Variants of a minibinder against a Bacteroides ECF-type sigma factor

The starting design is a helical minibinder of 69 residues that lays its first two helices against the N-terminal helices of its target, an RNA polymerase ECF-type sigma factor from Bacteroides. Every complex described here is a computed model, and every outcome is a prediction drawn from such models rather than a measurement.

Target sequence: MTAINFNSIYTTYYRRAFLFTLSYVHNDLVAEDIVSEAIIYLWELSKKQEIPSIEAVLITYIRSKSLNYLKHLQVQENVYQNLTDKGQRELEIRISTLEACDPKEVMSEELRSKVKTLLAGMPEKTRIAFISDRLDGKSHKEIAEELGISVKGVEYHISKAVKLLRDNLKEYAPFLIFFI

Starting binder sequence: SKPASPGAFLYLVRAARLAKKRHPEPEDALEELNKTVERLRKSGMVFPKEFLEELQAEFDRLVAEKEAQ

Binder Y11, on the first helix, sits among target F6, Y10, S36, I39 and I40, while binder L40 and M45 cover the adjoining surface around target F6 and W43. Binder R22 and R39 form salt bridges with the target. Each mutant is made from the best design so far and compared with it.

The first mutant, R22A, replaces a first-helix arginine that pairs with target D33. It comes out behind the starting design in the prediction. The model cannot place it reliably, but alanine has neither the charge nor the reach for that salt bridge, whose loss is the likely cost.

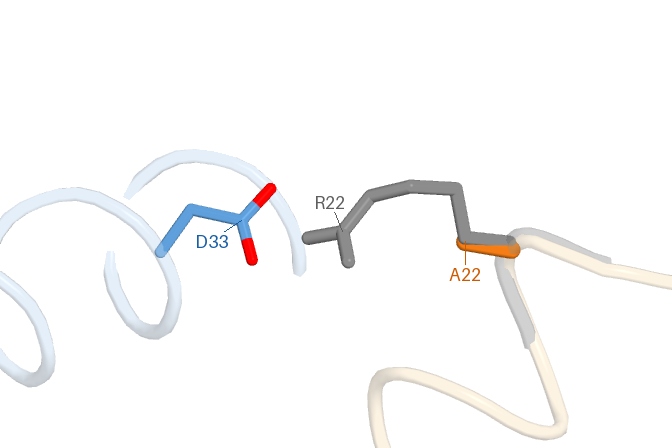
R22A near target D33, overlaid on the earlier pose, with the old side chain gray, the new one orange and target residues blue. Only one of the repeated predictions is pictured each time, with dashes for its possible hydrogen bonds; the text follows the consensus of the predictions, so the two can differ.

L10E/R14V changes neighbors on the first helix: L10 rests against target Y10, and R14 hydrogen-bonds to that tyrosine and touches target Y14. This mutant is expected to be a weaker binder. Its placement is uncertain, and neither substitution can be blamed alone, although valine could not supply the arginine's hydrogen bond.

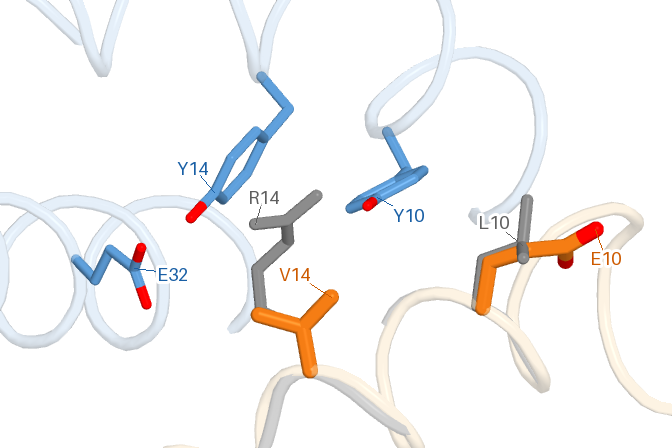
L10E/R14V overlaid on the earlier pose, with target Y10, Y14 and E32.

Y11T puts threonine in place of the binder tyrosine that lies among target F6, Y10, I39 and I40 and hydrogen-bonds to the backbone of S36. The prediction puts it behind. No dependable pose emerges, but threonine is probably too small to fill the space the ring occupies.

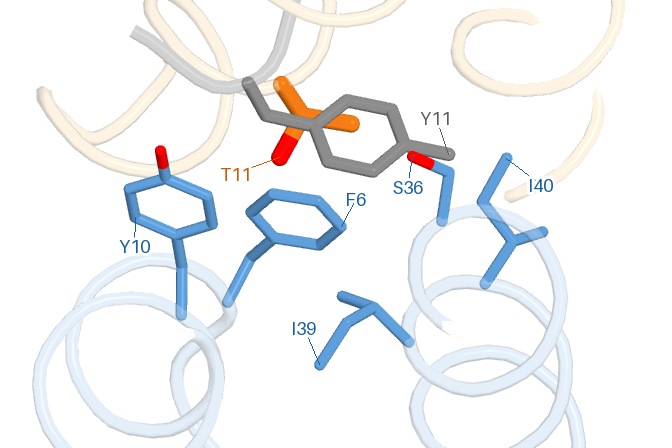
Y11T overlaid on the earlier pose, with target F6, Y10, S36, I39 and I40.

R14F gives the binder an aromatic ring where arginine meets target Y10 and Y14. Weaker binding is expected, and the starting design stays. The model leaves the new contacts unresolved. A phenyl ring can stack with tyrosines, but it cannot replace the hydrogen bond to target Y10, which may matter more.

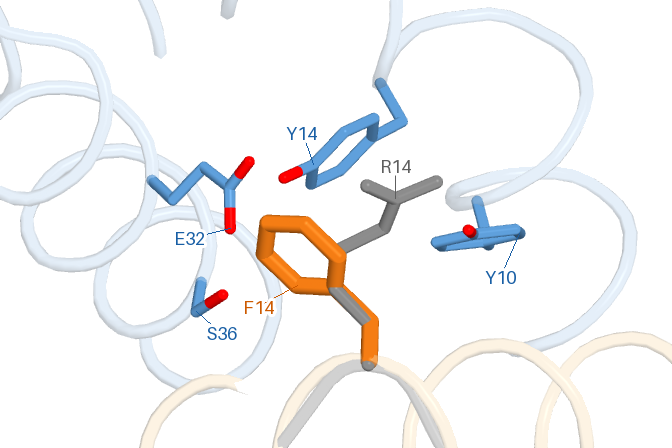
R14F overlaid on the earlier pose, with target Y10, Y14, E32 and S36.

L18R replaces a first-helix leucine that leans on target E32. The mutant comes out far ahead in the prediction and becomes the best design so far. The arginine forms salt bridges with target E32 and D33, hydrogen-bonds to S36 and lies along L29. The likely reason is that leucine offers nothing to these acidic groups, whereas arginine complements their charge and still has a nonpolar stem for packing.

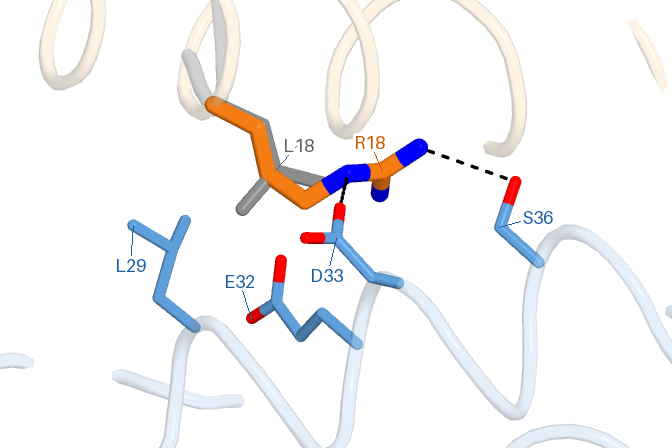
L18R with target L29, E32, D33 and S36, the old binder overlaid on the new pose.

On the L18R background, L10D places aspartate where the binder's leucine touches target Y10. It is expected to be a stronger binder, and the substitution is carried forward. D10 touches the same tyrosine, so the contacts do not explain the gain. A small charged group may simply suit this spot better than a hydrophobic one.

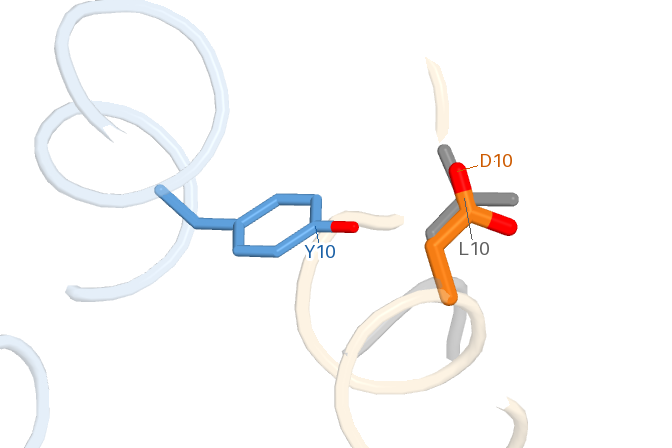
L10D beside target Y10.

R14W exchanges the binder arginine that hydrogen-bonds to target Y10, and lies against both Y10 and Y14, for tryptophan. It falls far behind in the prediction, and the model finds no trustworthy placement. As with phenylalanine, a rigid aromatic group seems a poor replacement for a flexible, positively charged side chain.

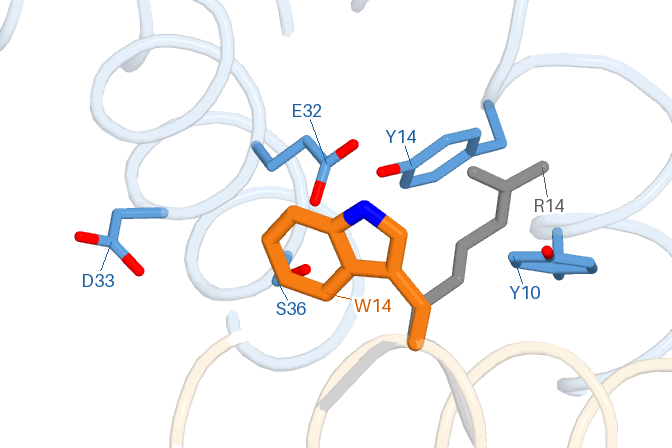
R14W overlaid on the earlier pose, with target Y10, Y14, E32, D33 and S36.

L40Y enlarges a second-helix leucine nestled against target F6, I40 and W43. A much weaker binder is expected. The tyrosine reaches the same residues, but binder Y11 loses contact with target I39 and I40. This suggests that the extra bulk disturbs the fit of its neighbor on the shared hydrophobic surface.

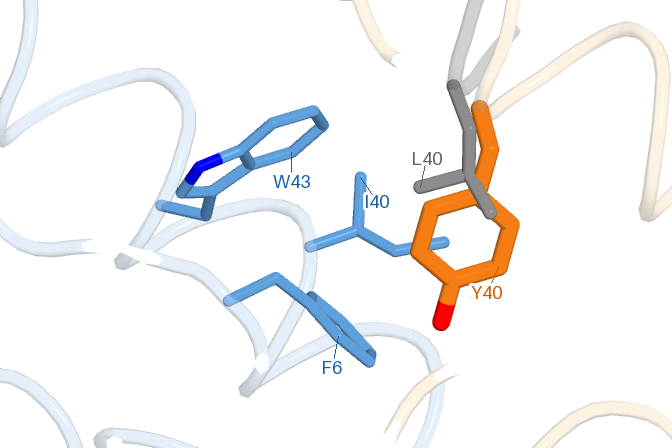
L40Y with target F6, I40 and W43.

Y11V puts a small, branched hydrophobic residue where the binder's tyrosine meets target F6, Y10, S36, I39 and I40. In the prediction it comes out far behind. Valine still touches F6, Y10 and I40, but not S36 or I39. Binder R18 also loses its hydrogen bond to target S36, binder L40 its contact with F6, and binder S43 its backbone hydrogen bond to K47. A new salt bridge from binder R14 to target E32 and a contact from binder K21 to target L29 do not compensate. The ring appears to help seat the whole interface.

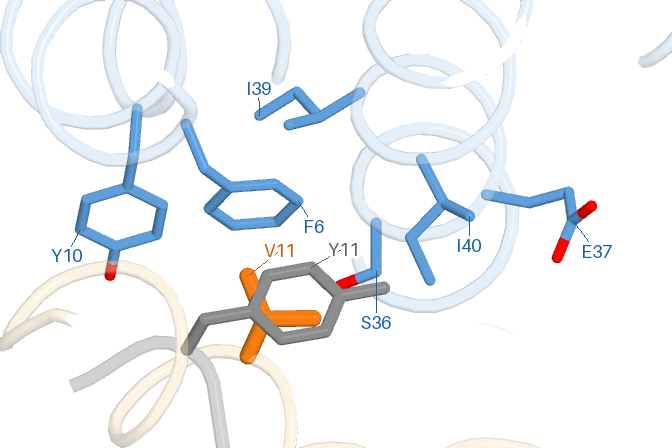
Y11V with target F6, Y10, S36, E37, I39 and I40.

R39N/S43A alters the second helix. Binder R39 forms salt bridges with target E37 and E44 and touches I40, while binder S43 rests on target W43 and hydrogen-bonds to E44 and, through its backbone, K47. The pair is expected to bind more weakly. N39 makes no lasting contact, and A43 keeps the W43 and K47 interactions but touches E44 without a hydrogen bond. The lost salt bridges are a plausible cause, though the substitutions are not tested separately.

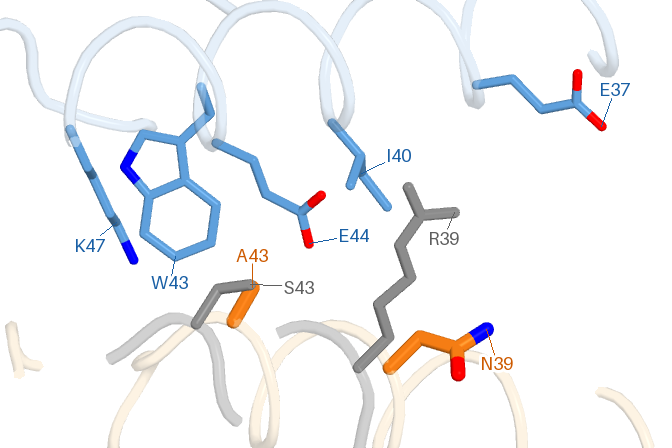
R39N/S43A with target E37, I40, W43, E44 and K47.

D10T swaps the binder aspartate beside target Y10 for threonine. The mutant comes out behind in the prediction, so D10 stays. Threonine still touches the tyrosine, and the contacts give no explanation. The loss of charge or the introduction of a branched side chain could be responsible.

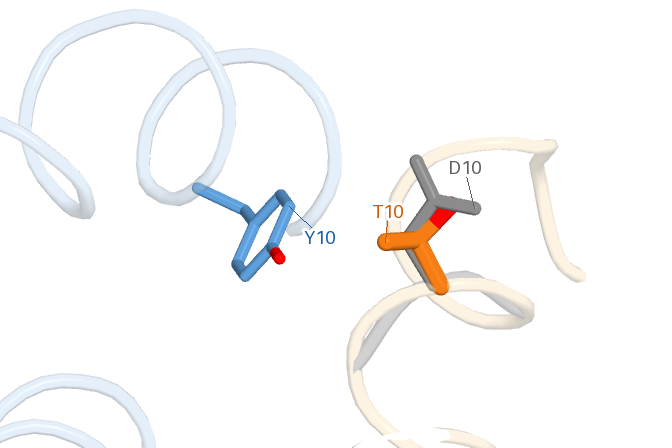
D10T beside target Y10.

R18K/S43D changes both contacting helices. Binder R18 engages target L29, E32, D33 and S36, and binder S43 engages target W43, E44 and K47. Binding is expected to be much weaker, and the complex is too uncertain to read contacts from. Lysine keeps the charge but lacks arginine's broad hydrogen-bonding group, while aspartate would bring a negative charge near target E44. Either or both could account for the drop.

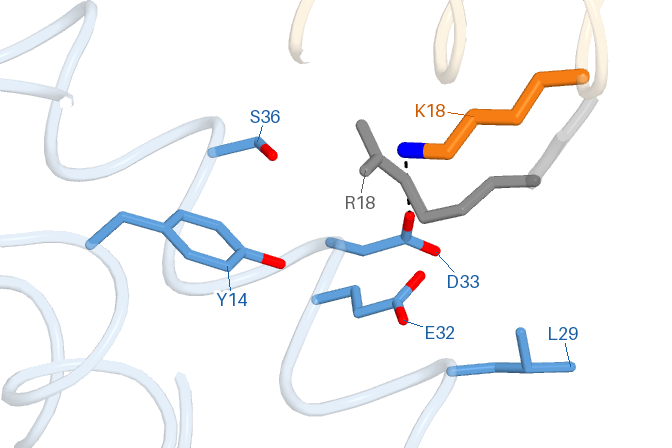
R18K with target Y14, L29, E32, D33 and S36.

K2E/Y11F reverses the charge of a lysine in the binder's N-terminal loop that has no regular target partner, and removes the hydroxyl from the tyrosine that hydrogen-bonds to the backbone of target S36. It comes out ahead in the prediction, and both substitutions join L10D and L18R in the best design so far. E2 lies against target N5, F6 and W43, hydrogen-bonding to the F6 backbone and to W43. F11 gives up the hydrogen bond but keeps all the ring's neighbors. The loop may provide a new anchor while the ring preserves the packing, but neither substitution can be credited alone.

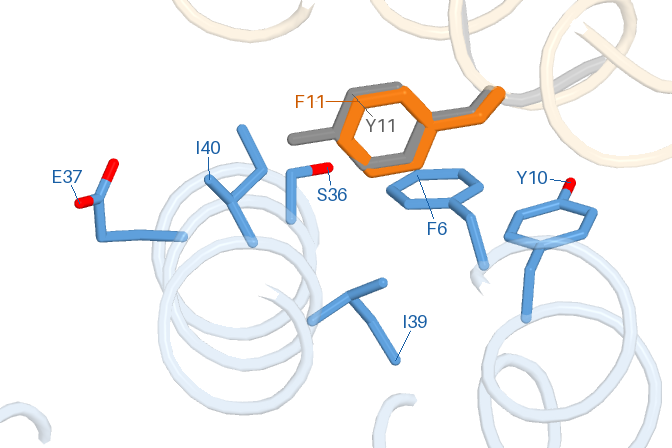
Y11F with target F6, Y10, S36, E37, I39 and I40.

A8L enlarges a first-helix alanine that touches target F6. The prediction is essentially level, and alanine is retained. Leucine also touches F6, but binder E2 no longer lies against that residue and binder S5 loses a hydrogen bond to target N7. Any benefit of the larger side chain may be offset in the loop.

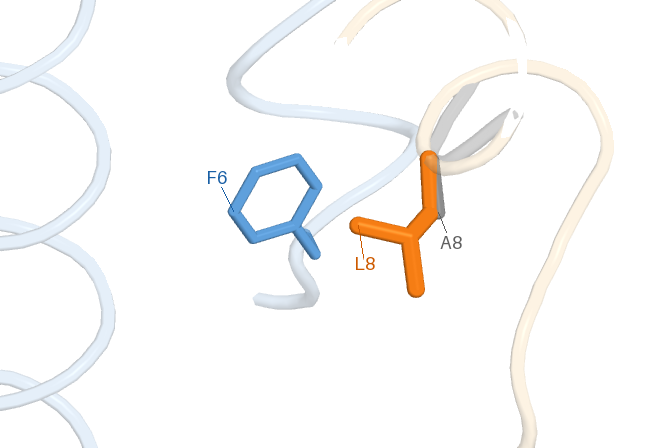
A8L beside target F6.

K66I replaces a lysine on the binder's third helix that makes no persistent contact with the target. Expected binding is about the same, and the substitution is not kept. Isoleucine is also away from the interface, which probably explains the lack of effect.

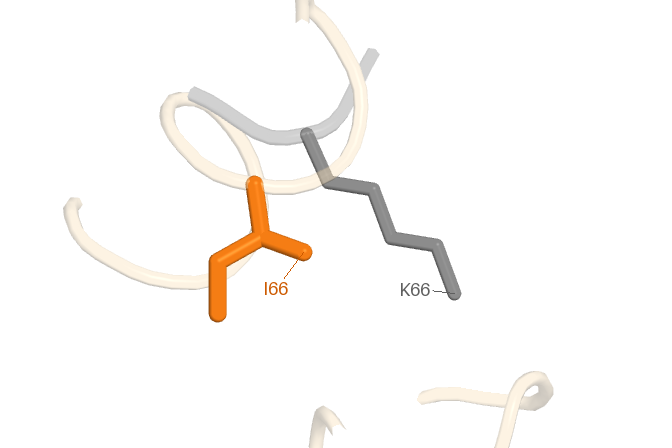
A close-up of K66I, with no target residue near enough to draw.

The best design overall is K2E/L10D/Y11F/L18R, which comes out far ahead of the starting design in the prediction and has a confidently modeled interface.

Final binder sequence: SEPASPGAFDFLVRAARRAKKRHPEPEDALEELNKTVERLRKSGMVFPKEFLEELQAEFDRLVAEKEAQ

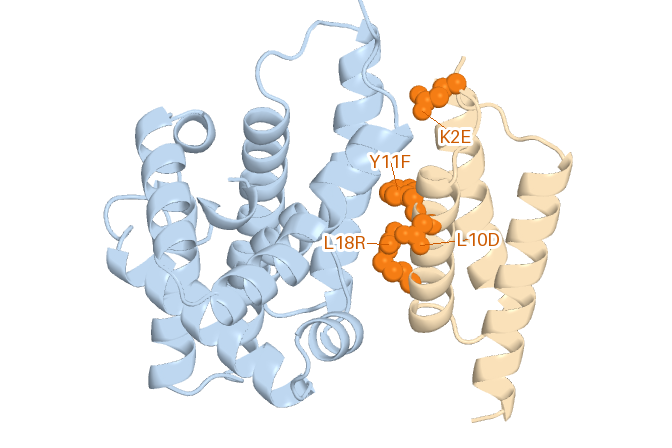
The whole final complex, with the target pale blue, the binder pale orange and side chains that differ from the start as orange spheres.

The predictions favor a binder that fits the target's hydrophobic surface closely and meets its acidic residues with arginines. The surface formed by target F6, Y10, I39, I40 and W43 is best served by an aromatic ring at binder position 11, where the hydroxyl appears dispensable, and by leucine at 40. Arginine is favored at binder position 18 facing target E32 and D33, at 22 facing D33, at 14 against Y10 and Y14, and probably at 39 facing E37 and E44. Aspartate is the preferred residue among those tried at binder position 10. Glutamate at 2 and serine at 43 add modeled hydrogen bonds, although the evidence for each comes only from paired substitutions. The predictions argue against small side chains at 11, aromatic ones at 14, tyrosine's extra bulk at 40, and removing positive charge opposite the target's acidic stretch.